Side-chain edits in a minibinder designed against an MGMT family protein

The target was an MGMT family protein from Chloroflexota.

Target sequence: MSSGFFERVYRLVSQVPAGRVTSYGAIAREAGGGAAAARSVGWALRALPIDRAERVPWWRVVSAKGEIRFAPNSPEAEAQRARLEAEGIRFETTGRIDLARFGWP

Starting binder: QKRKKLSAEERDEARDVAAFFLKKLGGSEESFYASLAKLFPGFDSAEEAFAYLLKELDEDDDDDDDEYYYRRLSAIIKALANA

In silico complex, binder last:
């Protein structure tokens, strides 16, 4: 029963179904944050404890352009890509996800 | 147009962001908020002053360097916590 902004982010992200993605900005808007809140969503997801990271689908959050925000070839980027591909997400040759096809809601 | 008052959600955001950074940096929340109140006395609360800072840093963003924004914010929070 947390009332904080980070907990709101986790609850909203948990609603994203497998095989779909949303953006940092979309989550920020729904959580009620200010103008910079898309970055705050990123920090909330970085703050997830290890024991919650398997239950809150942080990997389903990408940029508004459909990009993974971790550094290319980092372990985090590779893990996110692998999880999304296992759920049926397809990456274009640019490395972007087609949000018209895979975006949620 | 005139600046809107912060919503409860916006204040929660500011508080959680500050706590996240202060935990990583090892800084005192008490010192951080005291410094904010001293430097920005025109706000209704130190949390509102910090929310203003977050907005100002975002307006300088080029949209291509989240790491630079993170480093700038970390440096500011560290300085305020150690003032």
């Amino acid at each position: 029963m947390s009332s904080g902004f980070f907990e709101r982010v986790y609850r909203l992200v948990s609603q994203v179904p497998a095989g779909r993605v949303t953006s940092y900005g979309a989550i920020a808007r729904e959580a009620g944050g200010g103008a910079a809140a898309a970055r705050s969503v990123g920090w909330a997801l970085r703050a997830l404890p290890i024991d919650r990271a398997e239950r809150v689908p942080w990997w389903r959050v990408v940029s508004a352009k459909g990009e993974i925000r971790f550094a290319p070839n980092s372990p985090e980027a590779e893990a996110q890509r692998a999880r999304l591909e296992a759920e049926g997400i397809r990456f274009e040759t640019t490395g972007r996800i087609d949000l018209a096809r895979f975006g949620w809601p | 147009q005139k600046r809107k008052k912060l919503s409860a959600e916006e204040r929660d955001e500011a508080r959680d962001v500050a706590a996240f950074f202060l935990k990583k940096l090892g800084g005192s929340e008490e010192s951080f908020y005291a410094s904010l109140a001293k430097l920005f006395p025109g706000f209704d609360s130190a949390e509102e002053a910090f929310a203003y800072l977050l907005k100002e840093l975002d307006e300088d963003d080029d949209d291509d360097d989240d790491e630079y924004y993170y480093r700038r914010l970390s440096a500011i929070i560290k300085a305020l916590a150690n003032a």

The structures and outcomes described here were computed rather than measured, so they are plausible but untested predictions.

The first mutant combined D12Q and F20L in the binder's helix 1. D12 had touched the target's F5 and formed a salt bridge with its R8, while F20 lay against the target's F6, W43, R46 and A47. The mutant scored far below the starting binder, which remained the working design. Q12 only grazed the target and L20 no longer reached R46, so the lost charge pair, the smaller side chain or both may have been responsible.

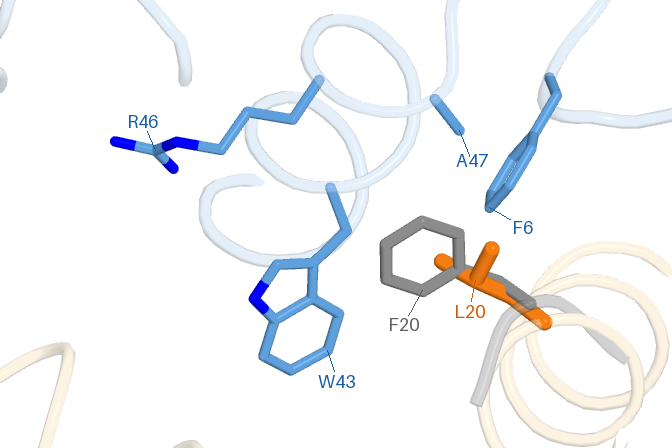
F20L beside the target's F6, W43, R46 and A47, with the old side chain gray, the new one orange and target residues blue. Each close-up shows one of several predicted models, with close polar atoms joined by dashes; the text counts only contacts that most of the models share.

E10I and D16E came next, also in helix 1. E10 had rested on the target's G33 and G34, and D16 had hydrogen-bonded to the backbone of its F5 and F6. The pair was expected to hurt and was dropped. I10 kept only G34, and E16 touched G4 but lost the bond to F5. The shorter aspartate may fit that backbone better, though neither edit was isolated.

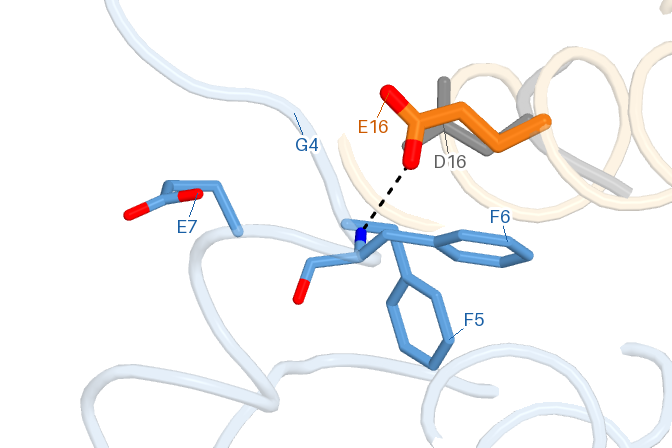
D16E beside the target's G4, F5, F6 and E7.

E10G, on its own, removed the side chain lying over the target's G33 and G34. It scored below the working design. G10 merely brushed the target's G32, and the binder's D12 lost touch with F5. Glycine probably left the target's loop uncovered, and it also tends to destabilize helices.

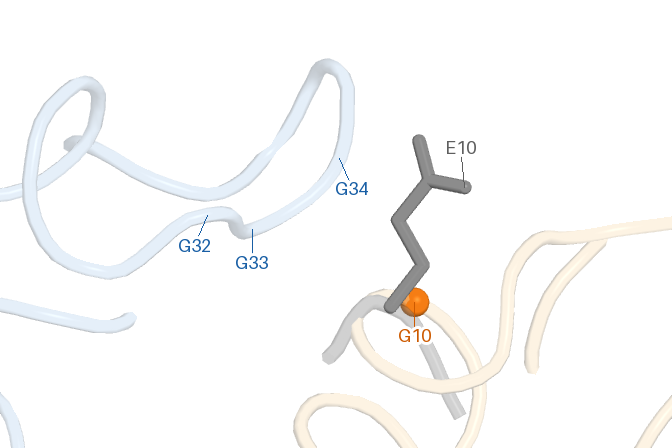
E10G beside the target's G32, G33 and G34.

Another mutant paired E13A in helix 1 with Y69I in helix 4. E13 had touched the target's F5 and A37 and hydrogen-bonded to its S40 and G34 backbone; Y69 had leaned on the target's R39 and W43. This was expected to be a weaker binder. A13 retained only F5 and I69 only R39, so both the missing hydrogen bonds and the lost tryptophan contact were plausible causes.

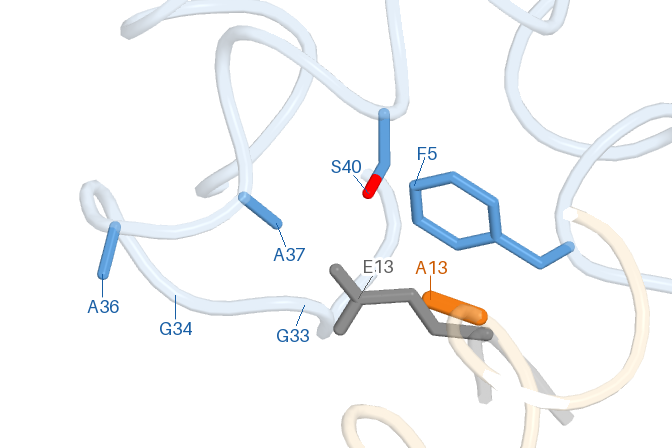
E13A beside the target's F5, G33, G34, A36, A37 and S40.

D58E in helix 3 was then tried with Y69F. D58 had touched the target's A36 and paired with its R39, which Y69 also contacted along with W43. The combination was predicted to be advantageous and became the working design. E58 kept the salt bridge and added contact with A35 and R39, while F69 kept the tyrosine's partners. Glutamate's extra reach may have helped, but the two effects could not be separated.

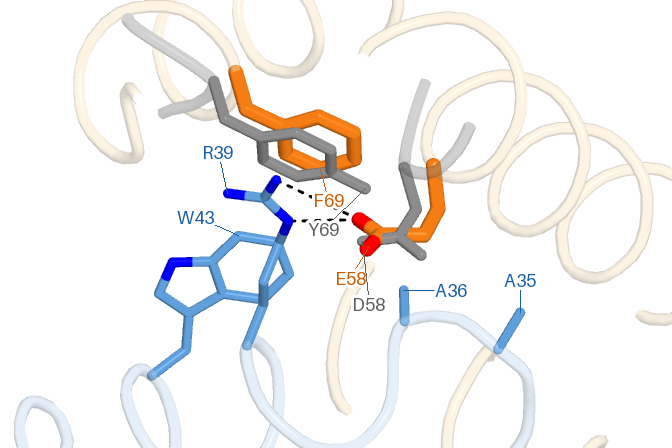
D58E and Y69F beside the target's A35, A36, R39 and W43.

E9V and D66R changed helices 1 and 4. E9 had touched the target's G32, and D66 had formed salt bridges with its R39 and R69. The mutant scored below the working design. V9 added the target's F5 and R8, but R66 put a positive charge near its R46 and R69, and the binder's E10 and E13 lost contacts with the glycine loop. Repulsion in place of attraction was a likely contributor.

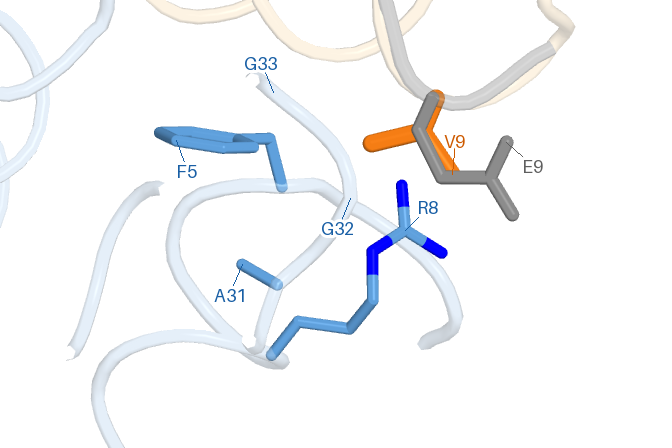
E9V beside the target's F5, R8, A31, G32 and G33.

E58F with F69H replaced the glutamate paired with the target's R39 and the phenylalanine against its R39 and W43. These edits were predicted to be damaging. F58 reached W43 but could form no salt bridge, and the more polar H69 touched only R39. Either loss might have outweighed a new salt bridge between the binder's E67 and the target's R46.

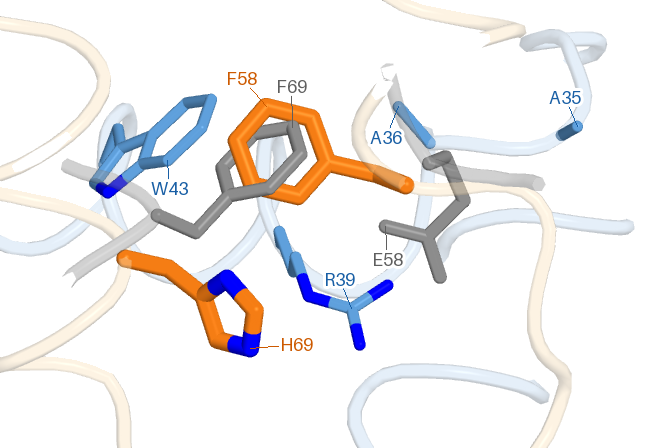
E58F and F69H beside the target's A35, A36, R39 and W43.

K55D altered a helix 3 lysine that touched the target's A35, and the accompanying F69Y restored the hydroxyl on the ring against its R39 and W43. The mutant scored about level with the working design and was not kept. D55 gained a hydrogen bond to the A35 backbone, and Y69 had the same partners as before. Unless the edits offset each other, the hydroxyl mattered little.

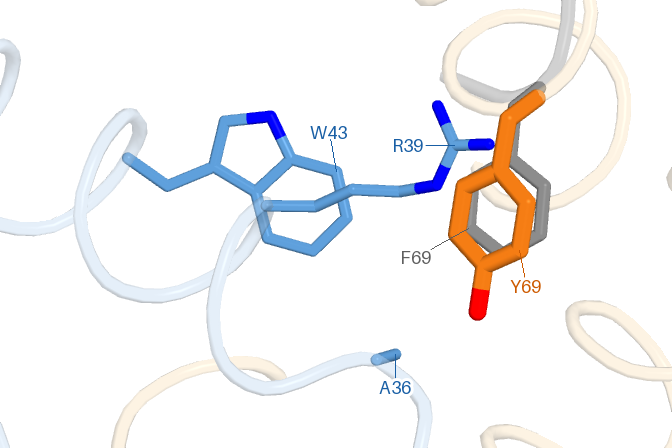
F69Y beside the target's A36, R39 and W43.

E10Q and F20I were made together. E10 had covered the target's G33 and G34, and F20 had sat against its F6, W43 and A47. A much weaker binder was expected. Q10 hardly met the target, I20 lost W43, and the binder's E58 lost its salt bridge to R39. Both mutants lacking F20 fared very poorly, suggesting that this patch suits a broad aromatic ring, although each carried a second edit.

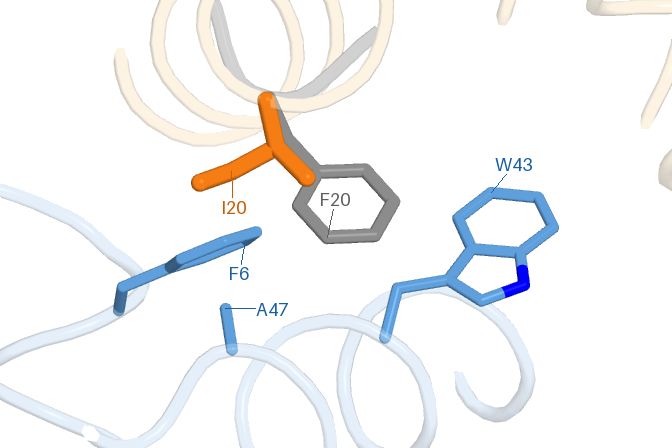
F20I beside the target's F6, W43 and A47.

E13D shortened the side chain that touched the target's F5 and A37 and bonded to its G34 and S40. It scored far below the working design. The model could not place this binder reliably, leaving no contacts to interpret. With charge unchanged, insufficient reach was a reasonable guess.

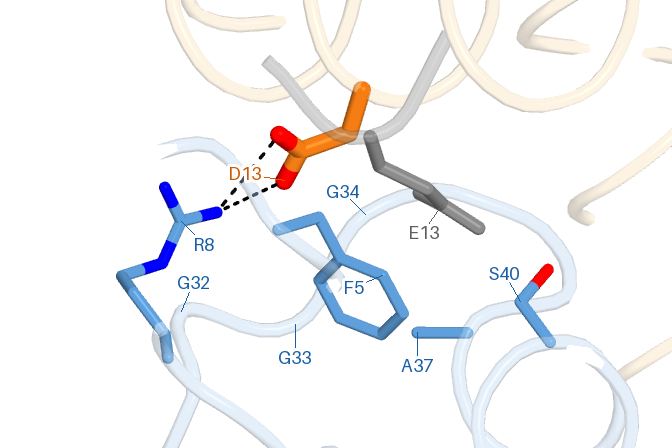
E13D with the target's F5, R8, G32, G33, G34, A37 and S40.

E13Q swapped the acid of that same glutamate, bonded to the target's G34 and S40, for an amide. It was expected to help, and the working design took it on. Q13 kept the old contacts, touched G33 and added a hydrogen bond to the A35 backbone. The binder's E58 and F69 also gained contacts with the target's A36. Glutamine preserves the length that alanine and aspartate lack, and its neutral amide, which both donates and accepts hydrogen bonds, probably suited the loop better.

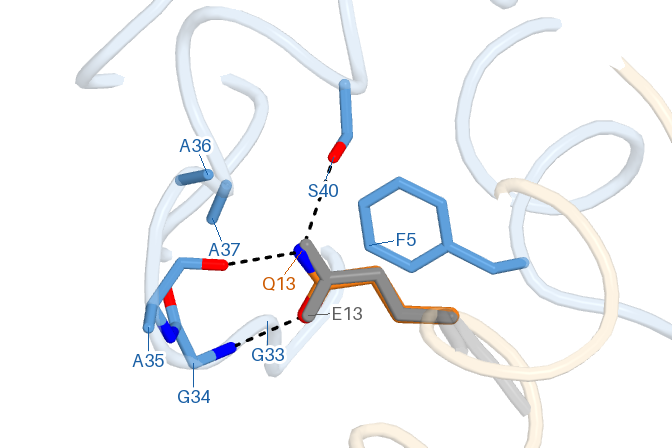
E13Q beside the target's F5, G33, G34, A35, A36, A37 and S40.

F69L removed the ring that now touched the target's A36, R39 and W43. It was predicted to be tolerated, with no clear gain, so F69 stayed. L69 still met R39 and W43, and the binder's D66 lost its salt bridge to R39 while E67 gained one to R46. A nonpolar side chain reaching the tryptophan apparently sufficed.

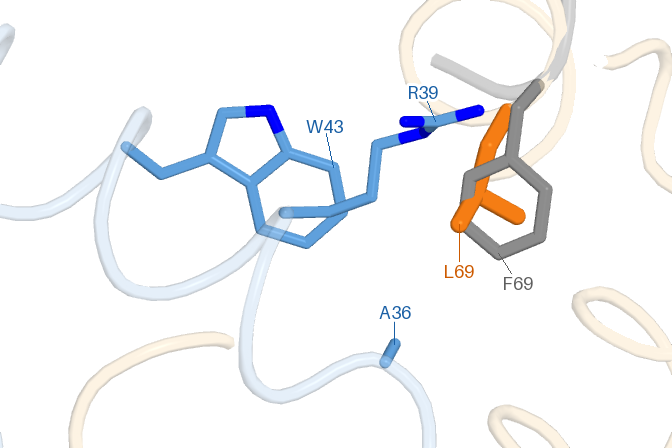
F69L beside the target's A36, R39 and W43.

A14V and K24R changed two helix 1 residues with no consistent target contact. This mutant scored above the working design and replaced it. V14 still had no steady partner, and R24 only skimmed the target's R46 and A47. The contacts did not explain the gain.

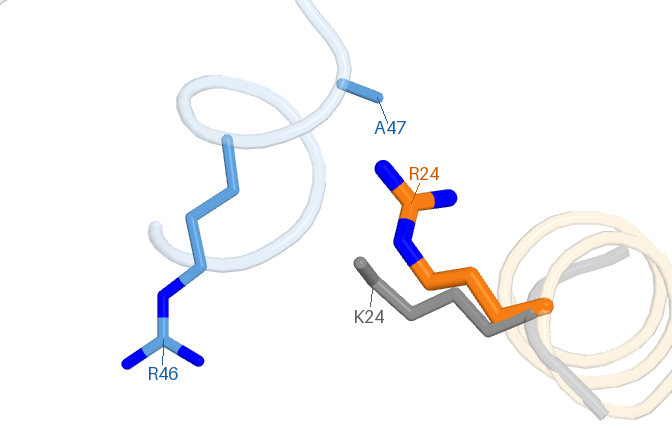
K24R beside the target's R46 and A47.

D12E was combined with E58V. D12 had been lying against the target's G4 and F5, and E58 bonding to its A36 backbone. Together they were expected to hurt. E12 traded its contacts for a salt bridge to R8, V58 touched A36 and R39 without hydrogen bonding, and the binder's D61 lost its salt bridge to R39. The new charge pair seemingly failed to cover those losses.

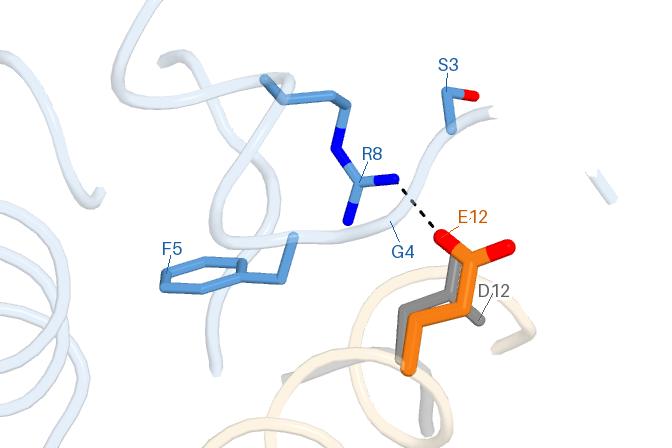
D12E beside the target's S3, G4, F5 and R8.

E9T and A51M changed the glutamate on the target's G32 and a helix 3 alanine that grazed its A35. The score was essentially unchanged, and neither edit was kept. T9 added the target's F5 and R8, and M51 lay over its G34 and A35, while the binder's Q13 lost A37. Extra contact at these spots appeared to be worth little.

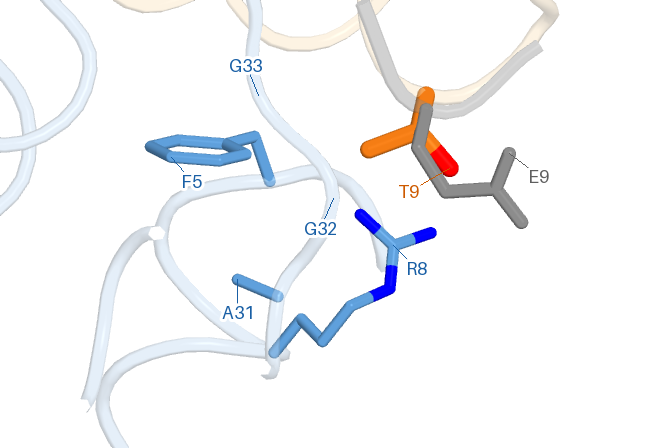
E9T beside the target's F5, R8, A31, G32 and G33.

E9A and D61L removed the acid touching the target's G32 and a loop acid paired with its R39. They were predicted to be tolerated, though the working design stayed as it was. A9 still touched G32, and L61 had no lasting contact. The binder's E58 picked up a salt bridge to R39, perhaps standing in for D61.

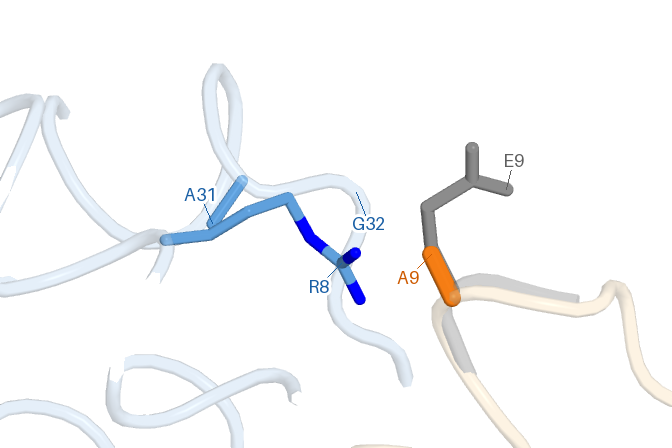
E9A beside the target's R8, A31 and G32.

E58L and D64Y replaced the glutamate bonded to the target's A36 backbone and a loop aspartate at the fringe of its R39 and R69. The result was expected to be a weaker binder and was discarded. L58 made only glancing contacts, Y64 leaned on R69, and the binder's D66 lost its salt bridges to both arginines. Removing acids near this basic patch probably contributed.

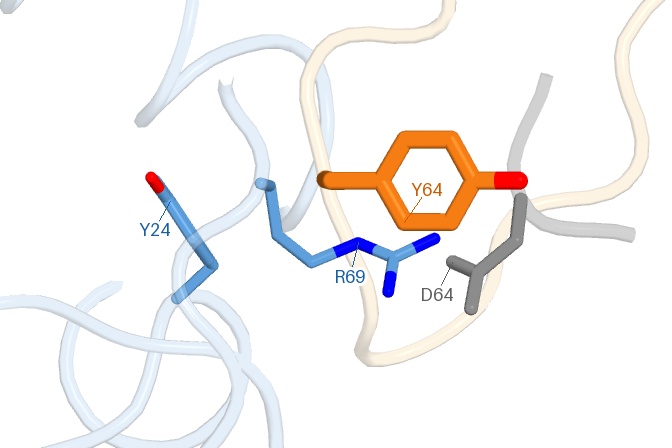
D64Y beside the target's Y24 and R69, with the old binder overlaid on the new pose.

The best design overall carried E13Q, A14V, K24R, D58E and Y69F. It scored far above the starting binder, and its interface was predicted with confidence.

Final binder: QKRKKLSAEERDQVRDVAAFFLKRLGGSEESFYASLAKLFPGFDSAEEAFAYLLKELEEDDDDDDDEYFYRRLSAIIKALANA

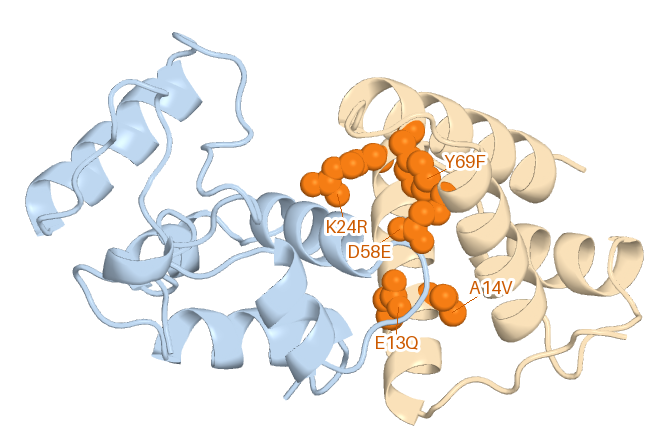
The final complex, with the target pale blue, the binder pale orange and side chains that differ from the start as orange spheres.

For this target, the predictions favored a binder that reaches the glycine-rich loop, covers W43 and offers acids to the nearby arginines. The clearest preference was for glutamine at binder position 13, long enough to hydrogen-bond to the target's S40 and the backbone of its G34 and A35. The better designs also kept the binder's E10 over that loop and D16 against the backbone of the target's F5 and F6.

Around the target's W43, they favored phenylalanine at binder position 20, supported by V17, F21, Y70 and L73, and phenylalanine, leucine or tyrosine at 69. Near the target's R39 and R69, they favored the binder's E58 and D66, while positions 9 and 61 looked more forgiving.

The predictions argued against glycine at 10 and aspartate at 13. On the weaker evidence of paired edits, they also disfavored leucine or isoleucine at 20, nonpolar residues at 58 and a positive charge at 66.